Side-chain requirements for a nanobody against an MBL fold hydrolase

A surface that mixes hydrophobic side chains with charges and exposed backbone poses a double problem: a binder must cover the former while compensating the latter for the water they lose. The site considered here, on an MBL fold hydrolase from unclassified Flavobacteriales, is such a surface, built mostly from loops. All structures and outcomes below are computed, and none has been tested experimentally.

Target sequence: MMKIKSFTFNPFQENTYIIYNSKKECLIIDPGCYTNEEEKKLYDFVKKNKLNPIKIINTHCHIDHILGNQFVSKTWKIDLHIHINEIEQLNNSENIAKIYGLDEYKPSPKPTHFIRENQKIQLGSYNFKILFTPGHSPGHICLYNEVDNFIISGDVIFKNSIGRTDLPGGDYNTLINSITEKILPINESLKIYAGHGPSTILKDEKETNPFLK

Starting nanobody: EVQVVESGGGLVQPGGSLRLSCAASGFAPGRPNFLYAWYRQAPGNQHERVAIIFKSGWTKYRDSVKGRFTISRDNAKNTGYLQMNSLKSEDTAVYYCATPGVQAGPFKQLGIYWGQGTQVTVSS

Here is the predicted structure of the unmutated complex.
């Protein structure tokens, strides 16, 4: 049985996800831990549950989703996986952190693997299909598990909102096309685990999300 | 388009107080400004960050102003504030409000937009 744990970290209130199987292997997605207390909270959860982290995955490389990349990489000796179109944002992250007063930012390690559209990422016998969903950022990806019908959607779609497109590399029409072409066709019972805020259900968002009408 | 207008500057004596305002407009509905920052520049110096406040309420202050300056925000008015107390001559500068937004000004590549600035002069 696959389990999902979320943490909300940093001044941006970003959601970090740990997805793990019955064999205790886990993926760490968008680690946003920033303070020592936040790092300890993540560490303690992994240690107490005897989890074995195997990959760091960033849905995109905005500063709030990468603040914990170095901590996770060094603590469990695992590698960073991103879409190549996020490399410029990642490389500029120290300048961005400085501008936003995030002076304790530990620079992310370089990625060792580049994630591609429709690639499958495995966690034991479970797999995740990579959806390429640009618009909030140029290389944004989602992790979709077809069997259990859930998605780690990053900053594509939120409860009653969608990702902003007014930061560098954003584009509104591209984001709307990504949602329309990649997300809306999925089974409506899809559970959506977003990069910010509460989880939601695709059916509810089709009915009530003002940005999708 | 996003616009930022600073106000509230002026001439004050050492020990005095001023309250700066940052009126932001032009944001699309449902796109709240997630931070306000105040920068300042004295003649011959580089811009320096004075204070920042996130939508979450997280704040950071330059050490030289900590305890004297208070940054705040009013989300209903889409306005940020900098209350400056116990002003010193070293606080004399043009103060700029910075906010993330759409592509104008010298920080276009970082998504930050600046106003025209408001002059603060502290002199006896």

Residues are numbered sequentially along each chain, without an antibody scheme. Initially, the binder's CDR2 meets target P11, F12 and Q13, its CDR1 reaches target F12, Y100 and R164, and its CDR3 lies against target I99, Y100 and D166. Each candidate is made from, and compared with, the best design so far, called the template.

1. With F54W+P100Y, the binder is predicted to bind far worse. In the template, F54 of CDR2 rests on target P11 and F12, while P100 of CDR3 grazes target Y100, R164 and L167. The candidate cannot be placed reliably on the target. Both swaps add bulk, so crowding is possible, but neither can be blamed individually.

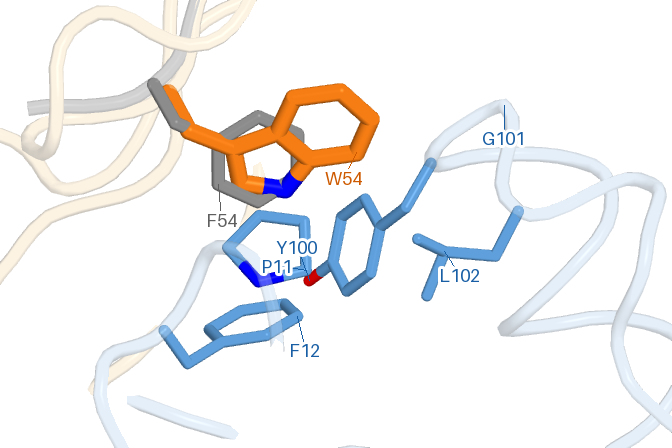
F54W is overlaid on the template's pose near target P11, F12 and Y100, with the old side chain gray, the new one orange and target residues blue. Only one of the repeated predictions is pictured each time, with dashes for its possible hydrogen bonds; the description keeps to bonds found in a majority of the models.

2. With P100N+G101R+L110V, predicted affinity falls sharply. These CDR3 swaps shorten the leucine that lies against target I99 and replace the proline and glycine that skim target Y100 and D166, respectively. No dependable binding geometry emerges, perhaps because exchanging proline and glycine alters the loop's shape.

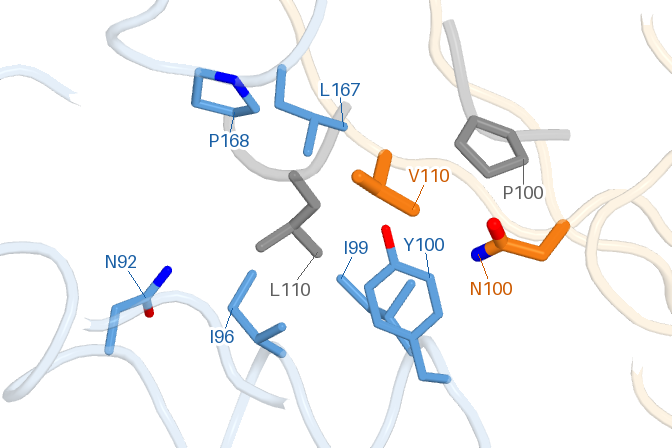
L110V and P100N are shown with target I96, I99, Y100 and L167.

3. With F54P, the binder is expected to grip the target far less well. The ring covering target P11 and F12 is gone, and the binder's position becomes uncertain. This single swap suggests that CDR2 needs the aromatic surface, tolerates proline's backbone constraint poorly, or both.

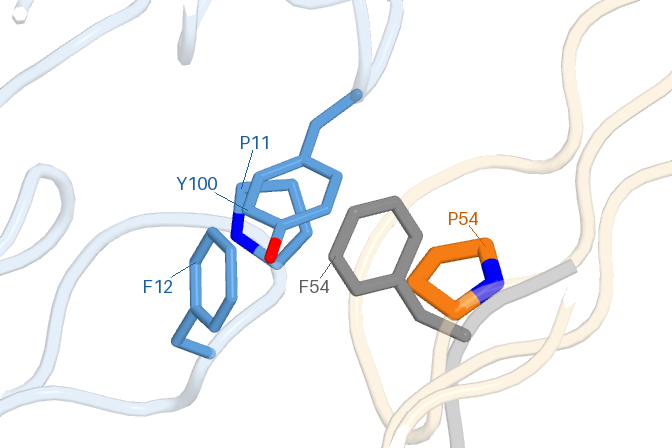
F54P is overlaid on the template's pose beside target P11, F12 and Y100.

4. After F34Y+P100K, the complex is predicted to form far less readily. Binder F34, in CDR1, normally sits among target F12, Y100 and R164, and binder P100 borders the last two. Burying a hydroxyl or a charge here may be costly, although the candidate yields no trustworthy structure to confirm this.

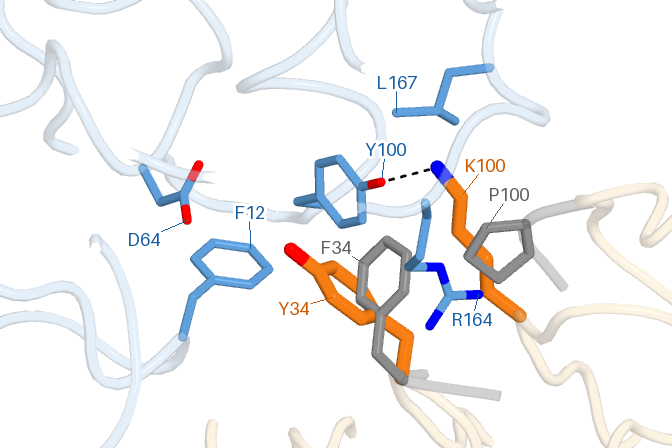
F34Y and P100K are shown among target F12, D64, Y100 and R164.

5. Relative to the template, computed affinity following R31Y+P100V decreases greatly. Binder R31, in CDR1, only brushes target T165, and binder P100 is just as loosely engaged. These faint contacts do not explain why the candidate lacks a convincing placement.

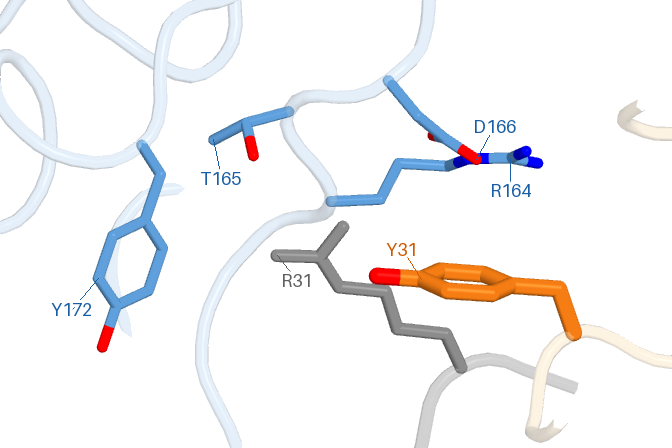
R31Y is shown near target R164, T165 and D166.

6. With A28T+R31Y+F107K in place, the binder is predicted to bind far better. In CDR1, T28 touches and hydrogen-bonds to target D166, where alanine had no lasting contact, and Y31 lies against target R164 and D166, where arginine only brushed T165. Position 107 of CDR3 has no steady partner before or after. The binder shifts, so that its K108 engages target D166 and the T165 backbone, while its framework R49 moves from the backbone of target K98 to that of G101. Binder Y39 loses its hydrogen bond to target I99, and binder I52 eases off target Y100. A firmer hold around D166 may explain the gain, though no swap is isolated. All three enter the template.

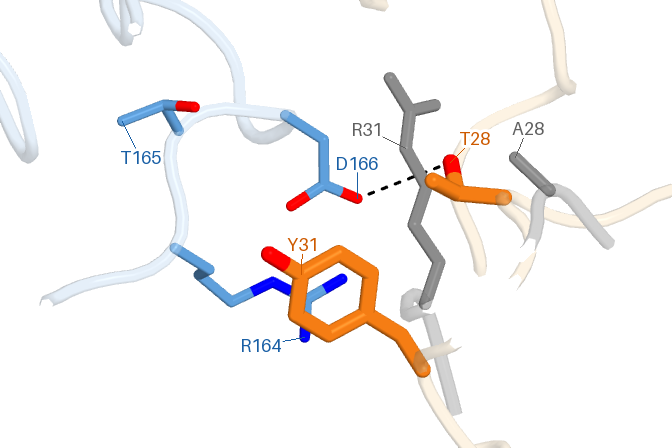
R31Y and A28T are shown with target R164, T165 and D166, the earlier binder overlaid on the candidate's pose.

7. With W58Y, modelled affinity falls. The CDR2 tryptophan rests on target P11, whereas the smaller tyrosine finds no steady partner. The hydrogen bond from binder R49 to target G101 and the salt bridge from binder K60 to target E104 also disappear, suggesting that the larger ring helps seat this edge of the interface.

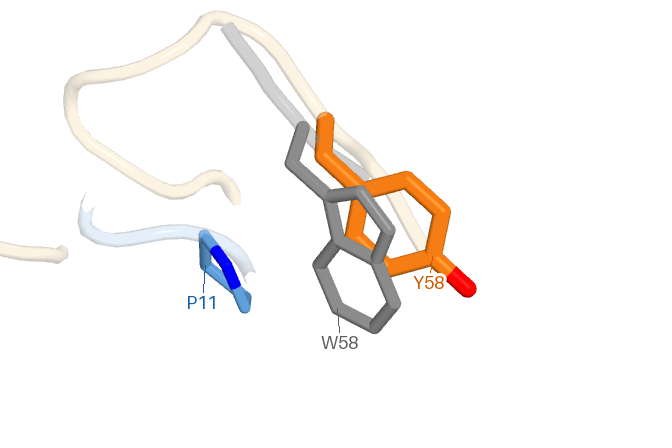
W58Y is shown beside target P11.

8. With L35A+W58Y+K108R, the predicted grip weakens. Alanine in CDR1 gives up the leucine's contact with target Y100, while binder Y58 this time still reaches target P11. Binder R108 keeps the backbone hydrogen bonds to target T165 and G170, and trades packing against L167 for a bond to its backbone. Binder P100 gains target I99. These additions apparently fail to offset the smaller side chains at 35 and 58.

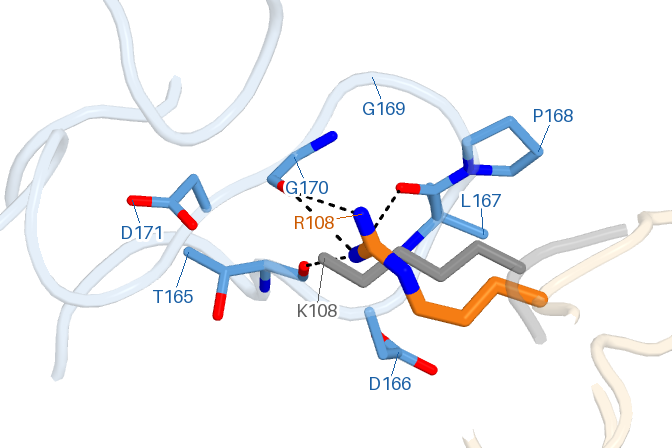
K108R is shown along the target loop from T165 to D171.

9. If the binder carries F54E+S56N+L110W, its complex is expected to form far less readily. In the template, F54 covers target P11, F12 and L102, S56 hydrogen-bonds to the P11 backbone, and L110 nestles among target I96, I99, Y100 and P168. No credible arrangement is found. A carboxylate on a nonpolar patch, a disturbed hydrogen bond or an oversized ring could each contribute.

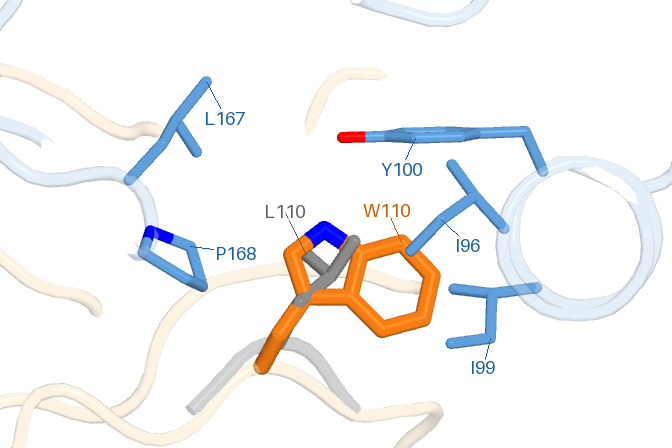
L110W is overlaid on the template's pose among target I96, I99, Y100 and P168.

10. Predicted affinity following W58F+L110H decreases from the template's level. Binder F58 retains contact with target P11, while H110 gains a hydrogen bond to target Y100 but loses I99. Histidine may be too polar for this hydrophobic cluster, although the smaller ring at 58 could equally be responsible.

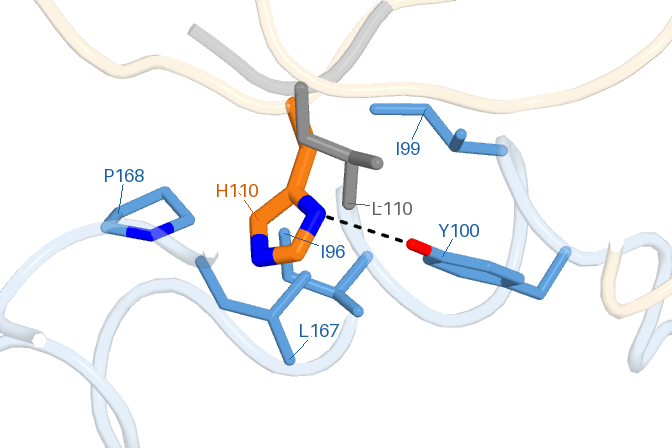
L110H is shown with target I96, I99, Y100 and P168.

11. With F54W+Q109K, the binder is modelled to bind better. Its W54 keeps target P11 and L102, releases F12, and hydrogen-bonds to the target Y100 backbone, which a phenyl ring cannot do. Nearby, binder S56 gains packing against target P11, and binder W58 against N10 and T35. Position 109 of CDR3 merely grazes target P168 either way, so the contacts point to tryptophan without proving its role. Both swaps are carried forward.

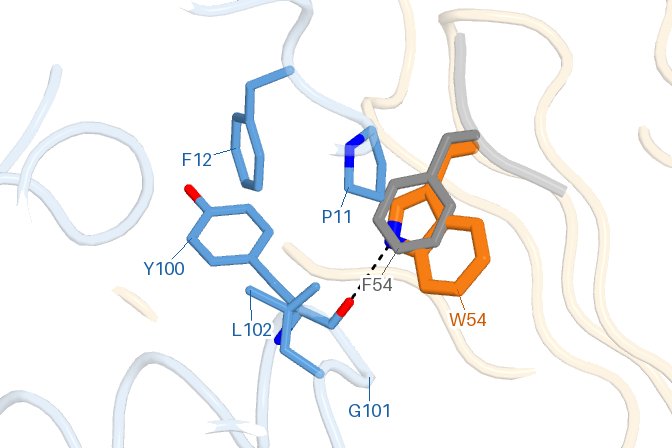
F54W is shown with target P11, F12, Y100 and L102.

12. With P100V, computed affinity rises. The binder's proline leans on target Y100, whereas valine spans both I99 and Y100, plausibly covering this helix more fully. Binder F34 gains target L167, and binder V102 moves from L167 to D166. Meanwhile, binder Y31 and S56 lose packing against target D166 and P11, respectively, and binder K55 approaches the like-charged target R164. The template takes the valine. Since R31Y+P100V fares so poorly in candidate 5, its value appears to depend on the surrounding residues.

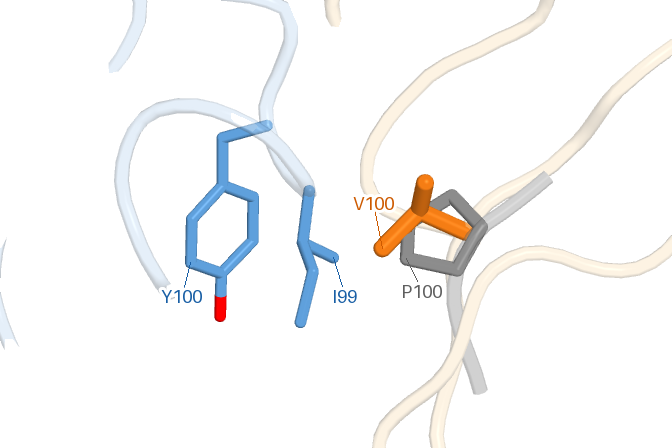
P100V is shown against target I99 and Y100.

13. With W54V+V100I, the binder is predicted to grip far worse. Valine cannot reproduce tryptophan's broad surface or its hydrogen bond to target Y100, and isoleucine adds bulk beside target I99. Without a reliable model of the complex, their shares remain unresolved.

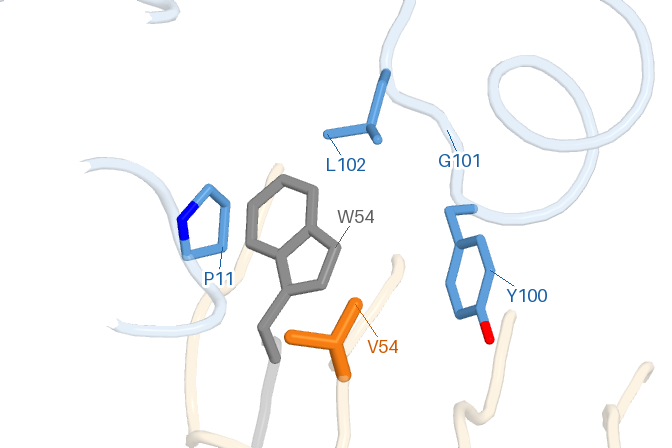
W54V is shown near target P11, Y100 and L102.

14. After I112T, the complex is expected to form about as readily. This CDR3 isoleucine lies against target I99, which threonine only skims, and binder K108 loses its bond to target G170. Neither interaction seems decisive, and the template keeps I112.

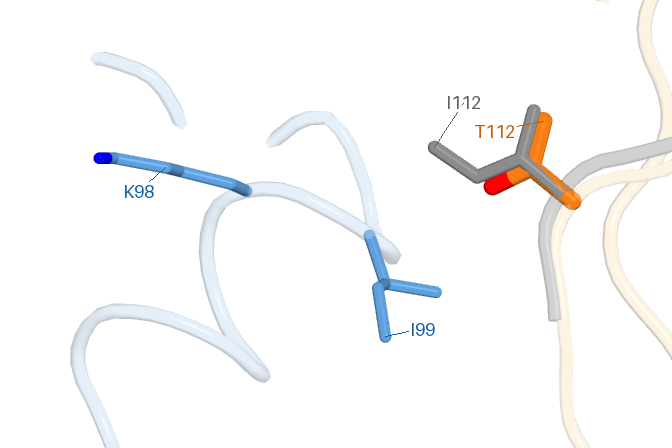
I112T is shown beside target K98 and I99.

15. Modelled affinity following I52L stays near that of the template. In CDR2, isoleucine lightly touches target Y100 and G101, and leucine only G101, while binder L110 gains target L167. The position appears peripheral enough to accept either isomer, and the swap is not retained.

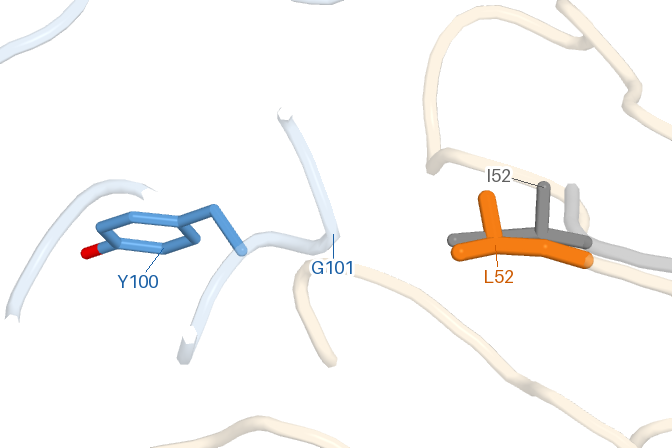
I52L is shown beside target Y100 and G101.

16. With T28S+W54K+V100P, the binder is predicted to bind far worse. The swaps remove a methyl group beside target D166, replace the ring on target P11 and L102 with a charged chain, and reverse the swap of candidate 12. The binder finds no dependable position, possibly because several contacts weaken together.

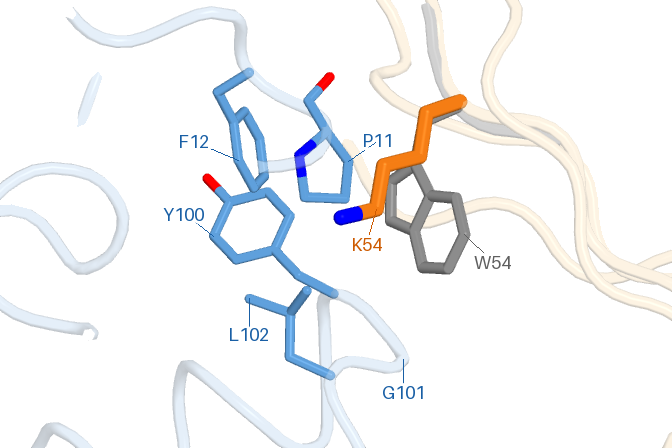
W54K is overlaid on the template's pose near target P11, Y100 and L102.

17. With Y31E+I52S, expected affinity falls. Binder E31 stays against target R164 and adds a salt bridge, while S52 loses isoleucine's light contacts. Binder W54 gains target G101, but binder W58 loses E38. The ion pair may not repay its desolvation, or serine may support CDR2 less well.

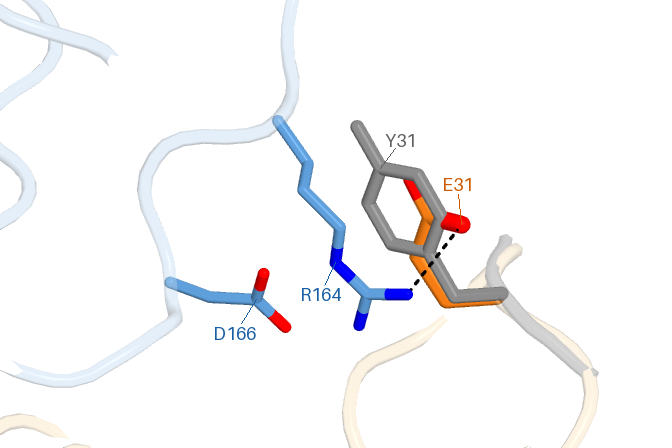
Y31E is shown with target R164 and D166.

18. With L35I, the modelled grip is about the same. Both side chains rest on target Y100, and binder W54 picks up target F12. Similar hydrophobic bulk seems sufficient here, and the template is unchanged.

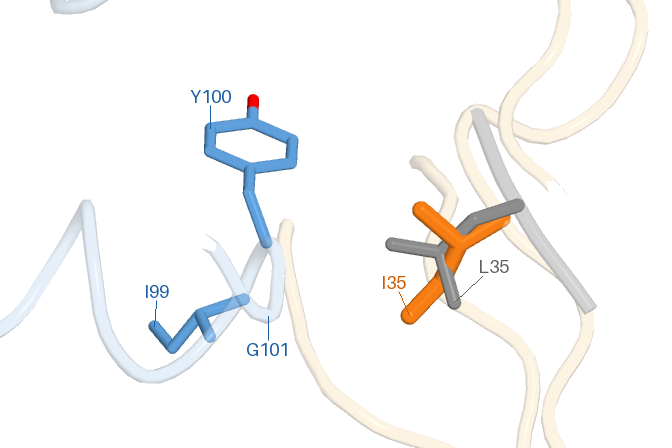
L35I is shown with target I99, Y100 and G101.

The best design overall is candidate 12, which carries A28T+R31Y+F54W+P100V+F107K+Q109K. Its interface is modelled with confidence, and it is predicted to bind far better than the starting nanobody.

Final sequence: EVQVVESGGGLVQPGGSLRLSCAASGFTPGYPNFLYAWYRQAPGNQHERVAIIWKSGWTKYRDSVKGRFTISRDNAKNTGYLQMNSLKSEDTAVYYCATVGVQAGPKKKLGIYWGQGTQVTVSS

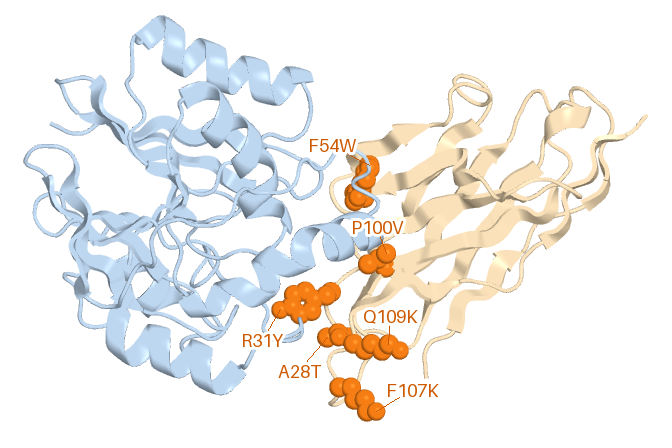
The final complex has the target in pale blue and the binder in pale orange, with side chains that differ from the start as orange spheres.

The predictions favor a binder that covers the target's nonpolar patches and hydrogen-bonds to the loops beside them. Around target P11, they favor tryptophan at binder positions 54 and 58, with S56 bonding to the backbone. Around target I99 and Y100, they favor binder F34 and moderately sized aliphatic residues: leucine or isoleucine at 35, valine at 100 in this setting, and leucine at 110. The target loop from R164 to G170 is held by binder T28, Y31 and K108, although their separate contributions are untested, and binder R49 and K60 complement the acidic patch at target D103 and E104.

Binder positions 52 and 112 tolerate leucine and threonine, respectively. The clearest swaps to avoid are proline at 54 and tyrosine at 58. Combined swaps also argue, less directly, against small or charged residues at 54, bulky or polar ones at 100, alanine at 35 and replacement of L110. An added hydrogen bond or salt bridge does not ensure better predicted binding when hydrophobic contact is lost alongside it.